User: The target is copper resistance protein NlpE from Bizionia arctica: MLIGILFISCDKNDDEPSDCGCNSETNYTITETDSLIGKIYYRSQNSTYNNLYSIIYKEVQYSNSSTFMIVCNEDFLNNEFEDIKNSGESVEVKFSGDLKSICEKPNGPADISYYRIILTSIERL

The starting binder is a nanobody, numbered sequentially: EVQLVESGGGVVQPGGSLRLSCAASGSITSNNTRAWYRQAPGKQRELVALITSEGNIESADSVKGRFTISRVNAKDTVYLQMNSLRPEDTALYYCYMVLRRGYRATDYWGQGTLVTVSS

Predicted complex (target, then binder):
């Protein structure tokens, strides 16, 4: 009985969707027909979410605002972006995926929005 | 469509104060970030201060302790209180808004209000 109660309490946190992060509910879905273009790069300088790929999306070219989408499922990239990991360069990609809420905002300009993304397609341009 | 209108610029002596205002009109969602930028002759436009819809503030190091950004959401208005003004603060000051609808963002700029600090 008591062991069963303990097990039930622990299980809901491990198996249930989080309020934020890669296992949370999808806030927005980007489809292939949306034809979104972003710039993918490797995060090496931020104390939060370092050593992860991220896509920078701008609705209007040359705008000050941007949306950073930090990749959850990096295996999906199939090593096609190893060249930019060390170079610090970014490349244009056409992409789709499910956007999730971020748990902890990285240090950086406050006019940048952040999401986590589970990619469903990506094409290097 | 959103329109931003600045006011409060003028000529002041060093050490003086000014308060800039920027009123927004149009279709404005609650998820918006307000900021002031400035551009001195021959220089690039630079961020002065920024305030998010959640009230988080960023300021340029050159104005920290002297300039204070604030907002009154019921009026869709942002303010910049400028104290201890210096000649190097002379610039055209632009109001700025990022209006967010989900992951999409649209930038809006005012026409600018001139601040001149000189004796």
């Amino acid at each position: 009985m008591l062991i069963g109660i303990l097990f039930i309490s622990c299980d809901k946190n491990d198996d249930e969707p989080s309020d934020c992060g890669c296992n949370s509910e999808t806030n927005y879905t980007i489809t292939e027909t949306d034809s979104l273009i972003g710039k993918i790069y490797y995060r090496s300088q931020n104390s939060t979410y370092n050593n992860l790929y991220s896509i920078i999306y701008k609705e209007v070219q040359y705008s000050n605002s941007s949306t950073f989408m930090i990749v959850c499922n990096e295996d999906f990239l199939n090593n096609e972006f190893e060249d930019i990991k060390n170079s610090g360069e970014s490349v244009e990609v056409k992409f789709s995926g499910d956007l999730k809420s971020i748990c902890e905002k990285p240090n950086g300009p406050a006019d940048i929005s952040y999401y986590r993304i589970i990619l469903t397609s990506i094409e290097r341009l | 469509e959103v329109q931003l209108v600045e006011s409060g610029g003028g000529v002041v002596q060093p050490g003086g104060s000014l308060r800039l205002s920027c009123a927004a009109s149009g279709s404005i969602t609650s998820n918006n970030t307000r900021a002031w930028y400035r551009q001195a002759p021959g220089k690039q436009r630079e961020l002065v201060a920024l305030i998010t819809s959640e009230g988080n503030i960023e300021s340029a190091d050159s104005v920290k302790g002297r300039f204070t950004i604030s907002r009154v959401n019921a009026k869709d208005t942002v303010y910049l209180q400028m104290n201890s003004l210096r000649p190097e603060d002379t610039a055209l000051y632009y109001c700025y808004m990022v209006l967010r609808r989900g992951y999409r963002a649209t930038d809006y700029w005012g026409q600018g209000t001139l601040v001149t600090v000189s004796s």

All structures and binding outcomes here are computed predictions, not measurements.

Binder Leu50, in CDR2, rests against target Ala110. Tell me whether Leu50Asn gains or loses affinity.

Model: It gains predicted affinity and becomes the incumbent, the design that subsequent candidates build on. Asn50 only grazes target Ala110, so the contacts don't explain the gain.

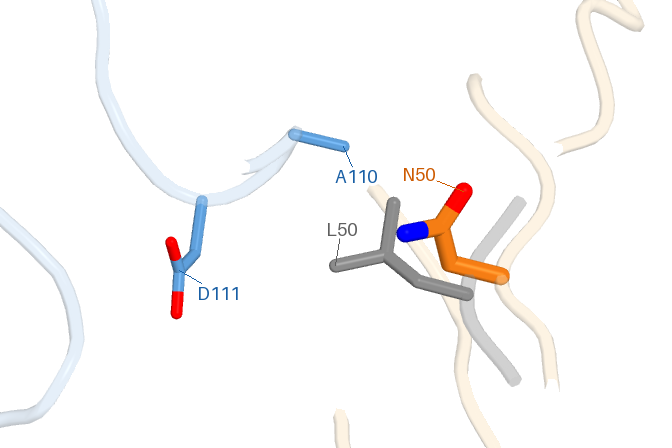
Leu50Asn beside target Ala110 and Asp111, with the old side chain gray, the new one orange and target residues blue. Here and below, any dashes link polar atoms that lie close in one sampled model; the text follows the consensus of the predictions, so the two can differ.

User: Binder Tyr96, in CDR3, lies against target Asn64 and Asp111. Does Tyr96Gln impair binding?

Model: Yes, predicted binding is severely impaired, so Tyr96 stays. Glutamine hardly reaches target Asn64 and loses Asp111, suggesting that the broad ring supplies packing a slimmer side chain cannot.

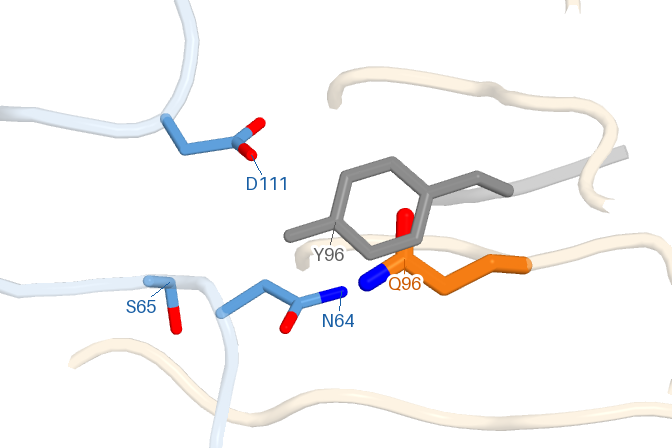
Tyr96Gln with target Asn64, Ser65 and Asp111.

User: Binder Glu54, in CDR2, has no lasting contact, while Ala105, in CDR3, brushes target Glu59 and Ser65. If built, would Glu54Ser with Ala105Gln beat the incumbent?

Model: Yes, it is predicted to, and both substitutions carry forward. Ser54 only skims target Ala110. Gln105 hydrogen-bonds to target Thr67 and the backbones of Tyr57 and Glu59, and nestles against Glu59, Val60, Ser65 and Ser66. The binder shifts, bringing its Tyr37 and Tyr96 onto target Tyr62. Glutamine's reach and amide plausibly help, though this pair doesn't separate the two effects.

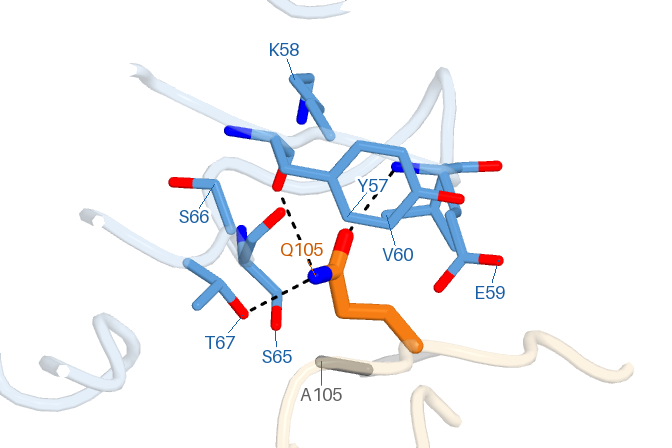
Ala105Gln with target residues including Tyr57, Glu59, Val60 and Thr67.

User: Binder Tyr103, in CDR3, sits among target Tyr28, Ile30, Leu36, Tyr57, Thr67, Met69, Leu99 and Tyr115, while binder Gln105 holds that new network. My colleague thinks Tyr103Phe with Gln105Ser binds more poorly. Is that true?

Model: Yes, predicted binding is far weaker. Phe103 keeps most of the pocket contacts and its backbone hydrogen bond to target Thr67, but Ser105 retains only a backbone bond to target Glu59. The lost network may matter, as may the missing tyrosine hydroxyl.

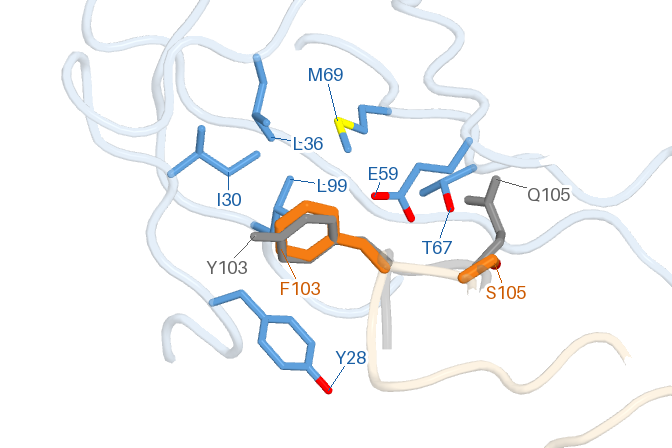
Tyr103Phe and Gln105Ser with target residues including Tyr28, Glu59, Thr67 and Met69.

User: In the binder's CDR3, Gly102 lightly touches target Tyr28, Thr67, Ser113 and Tyr115, and Arg104 forms a salt bridge with target Glu59. Can Gly102Val with Arg104His out-bind the incumbent?

Model: No, it is predicted to fall far short, with no reliable placement on the target. Valine might crowd the loop, and the shorter, mostly neutral histidine is unlikely to preserve the salt bridge.

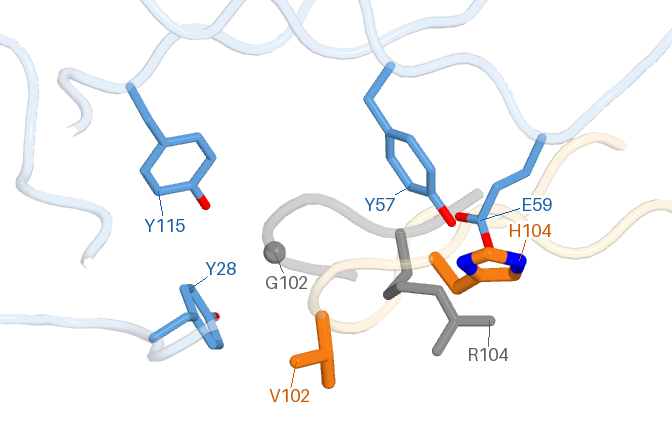
Gly102Val and Arg104His laid onto the incumbent's pose, with target Tyr28, Tyr57, Glu59 and Tyr115.

User: Binder Gln105 links target Tyr57, Glu59 and Thr67. Does Gln105Ser alone gain or lose affinity?

Model: It loses predicted affinity. Serine bonds only to target Ser65, and the binder shifts, pulling its Tyr37 and Tyr96 off target Tyr62. Serine seems too short to span the network. The loss is larger when Tyr103Phe accompanies it, suggesting that the hydroxyl also contributes.

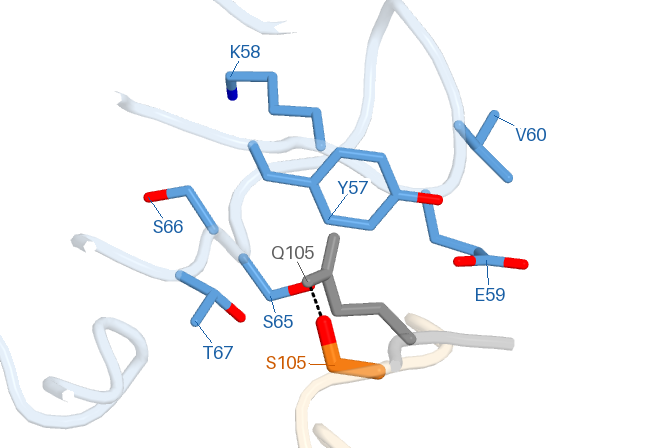
Gln105Ser with target residues including Tyr57, Glu59, Ser65 and Thr67.

User: Take binder Gly102, near target Tyr28, and binder Arg104, paired with target Glu59. Does Gly102Val with Arg104Asn impair binding?

Model: Yes, modelled binding suffers greatly, and no dependable pose emerges. Asparagine lacks arginine's charge and reach, while valine restricts a backbone that glycine leaves flexible. Either could be responsible.

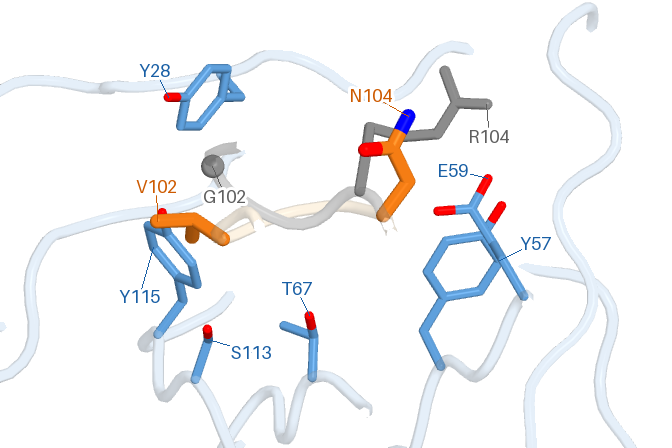
Gly102Val and Arg104Asn overlaid on the incumbent's pose, with target residues including Tyr28, Glu59 and Ser113.

User: Binder Tyr103 occupies the largely hydrophobic pocket around target Ile30, Met69 and Leu99. Assuming Tyr103Asn were built, would it beat the incumbent?

Model: Probably not; it is predicted to fall far behind, and its position on the target is uncertain. A small polar amide would likely leave that pocket underfilled.

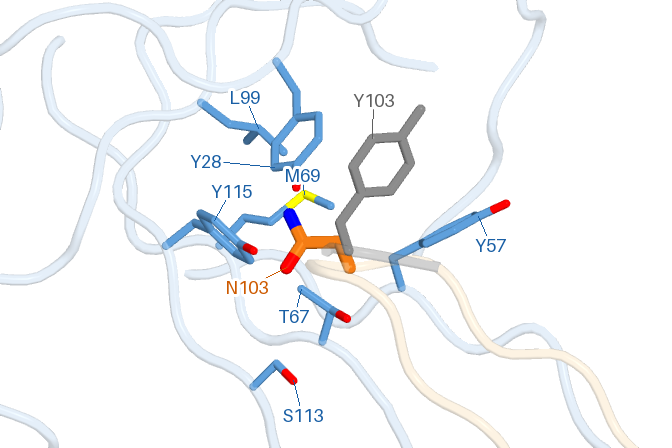
Tyr103Asn laid onto the incumbent's pose, with target residues including Tyr28, Met69, Leu99 and Tyr115.

User: Arg104Tyr replaces only the binder's salt-bridge partner for target Glu59. Is my colleague right to expect weaker binding?

Model: Yes, predicted binding is much weaker, with no trustworthy pose. Tyrosine offers bulk without positive charge, so losing the ion pair is a plausible cause.

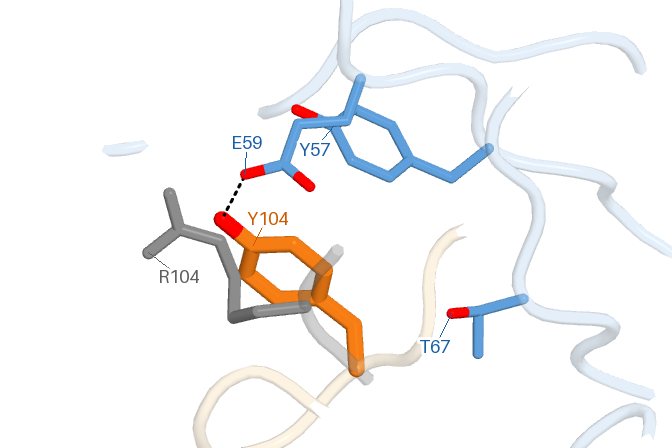
Arg104Tyr with target Tyr57, Glu59 and Thr67.

User: Binder Asp107, in CDR3, leans on target Val60, and binder Gly102 skims target Tyr28 and Tyr115. Can Gly102Ser with Asp107Ile out-bind the incumbent?

Model: No, computed binding falls far short, and the complex cannot be modelled confidently. Adding a side chain at 102 or removing the carboxylate at 107 might disturb the loop, but the effects can't be separated.

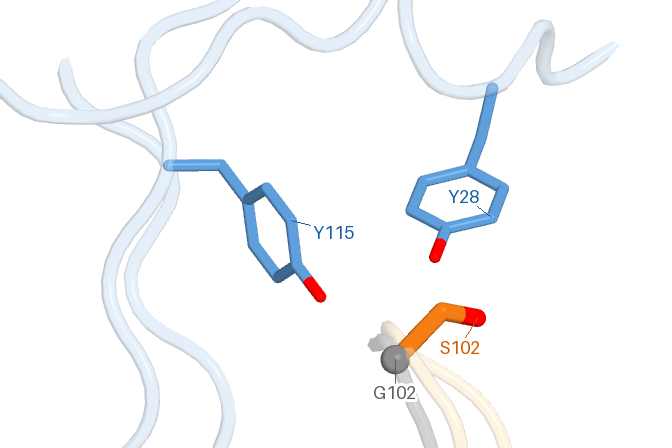
Gly102Ser with target Tyr28 and Tyr115.

User: Asp107Arg changes just that binder residue against target Val60. Tell me whether it gains or loses affinity.

Model: It loses a great deal of predicted affinity and has no convincing pose. A long, positive side chain may not fit where a short acid sits, although the Val60 contact alone doesn't explain it.

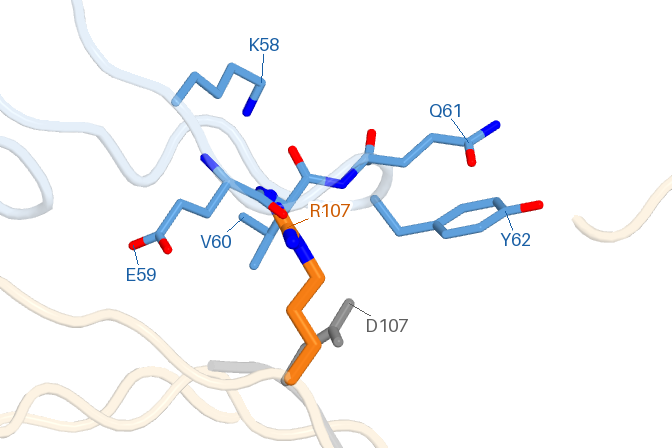
Asp107Arg overlaid on the incumbent's pose, with target Lys58 through Tyr62.

User: Arg104Lys keeps the binder's positive charge facing target Glu59. Does it impair binding?

Model: Yes, predicted binding drops sharply, so Arg104 stays. Lysine still touches target Glu59 but forms no salt bridge, and binder Gln105 loses its bond to the target's Tyr57 backbone. Charge alone appears insufficient; arginine's longer reach and forked guanidinium group probably matter.

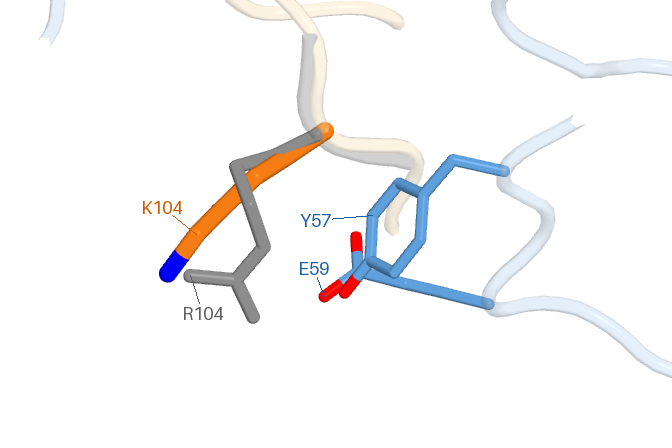
Arg104Lys with target Tyr57 and Glu59.

User: Binder Arg100, in CDR3, hydrogen-bonds to target Ser65 and lies against Asp111. Would Arg100Leu, if built, beat the incumbent?

Model: Most likely, yes: predicted binding improves, making this candidate the incumbent. Leu100 settles against target Asp111 and Ile112, while binder Thr52 and Ser53 gain contacts with Asp111. The arginine has no salt bridge to give up, and a compact nonpolar residue may let CDR2 approach.

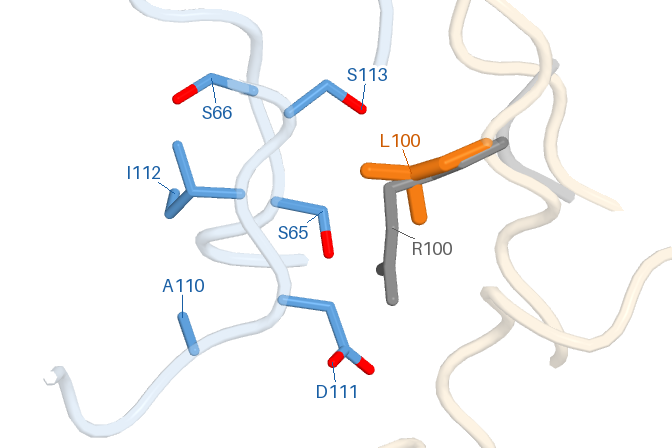
Arg100Leu with target residues including Ser65, Asp111 and Ile112.

User: Binder Asn31, in CDR1, grazes target Asp111 and Ser113, and binder Leu100 meets target Asp111 and Ile112. My colleague thinks Asn31Gln with Leu100Asp binds more poorly. Is that so?

Model: Yes, far more poorly in the prediction, with no reliable pose. Asp100 could repel target Asp111 and forfeit nonpolar packing, though Asn31Gln may contribute too.

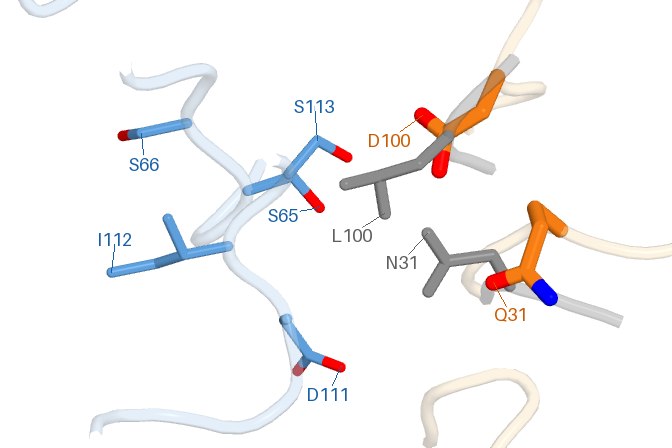
Leu100Asp and Asn31Gln with target residues including Asp111, Ile112 and Ser113.

User: Binder Tyr103 still sits in the pocket lined by target Tyr28, Met69 and Tyr115. Can Tyr103Gln out-bind the incumbent?

Model: No, it is expected to fall far short, and its pose is unresolved. Glutamine is longer than asparagine, but apparently neither amide can replace an aromatic ring here.

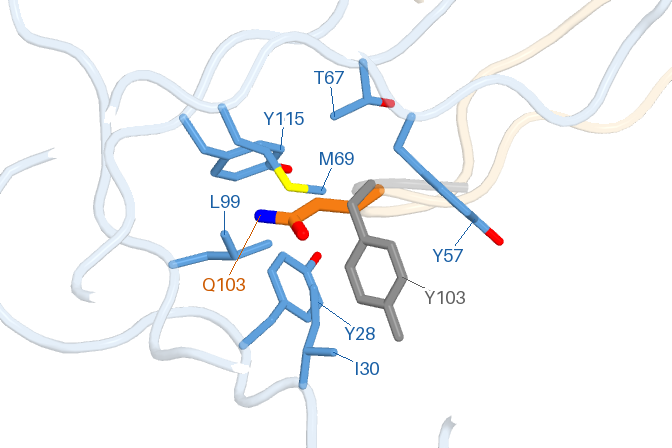
Tyr103Gln laid onto the incumbent's pose, with target residues including Tyr28, Ile30, Met69 and Tyr115.

User: In the binder's CDR2, Thr52 contacts target Ala110 and Asp111, and Ser53 hydrogen-bonds to that aspartate through both backbone and side chain. Does Thr52Pro with Ser53Thr gain or lose affinity?

Model: It loses predicted affinity, so the incumbent stands. Neither new residue keeps a steady contact, and binder Gly102 loses a backbone bond to target Ser113. Proline's rigidity or threonine's extra methyl may displace the loop.

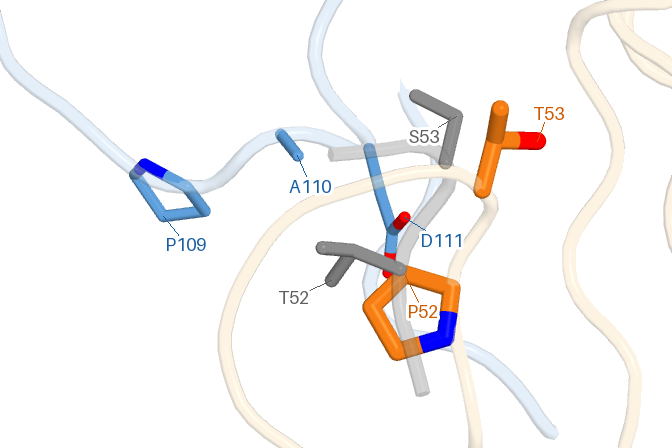
Thr52Pro and Ser53Thr with target Pro109, Ala110 and Asp111.

User: Which design is best overall?

Model: The incumbent carrying Leu50Asn, Glu54Ser, Arg100Leu and Ala105Gln. It is predicted to bind far better than the starting nanobody, with a confidently modelled interface.

Its sequence is: EVQLVESGGGVVQPGGSLRLSCAASGSITSNNTRAWYRQAPGKQRELVANITSSGNIESADSVKGRFTISRVNAKDTVYLQMNSLRPEDTALYYCYMVLLRGYRQTDYWGQGTLVTVSS

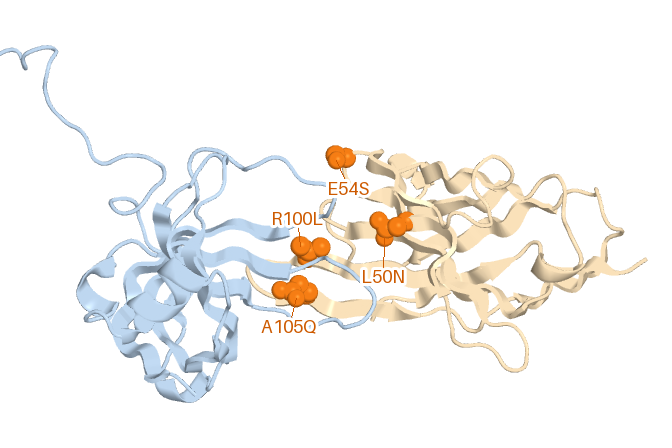
The final complex, with the target pale blue, the binder pale orange and side chains that differ from the start as orange spheres.

User: What does this target want from a binder?

Model: The predictions favor an interface centred on three neighbouring CDR3 residues: tyrosine at 103 for the target's hydrophobic pocket, arginine at 104 for target Glu59, and glutamine at 105 to reach target Thr67 and the nearby backbone.

Around these, they favor nonpolar leucine at binder position 100 and small hydroxyl-bearing Thr52 and Ser53, all meeting target Asp111. Binder Tyr37, Tyr96 and Trp109 supply aromatic packing against target Tyr62, and binder Asp107 sits against target Val60. Binder Asn50 helps for unclear reasons, and Ser54's own contribution is unknown.

They argue against amides at binder positions 96 and 103, replacing Arg104 even with lysine, shortening Gln105 to serine, and arginine at 107. On weaker evidence, from paired substitutions only, they also favor keeping glycine at 102 and avoiding an acid at 100 or proline at 52.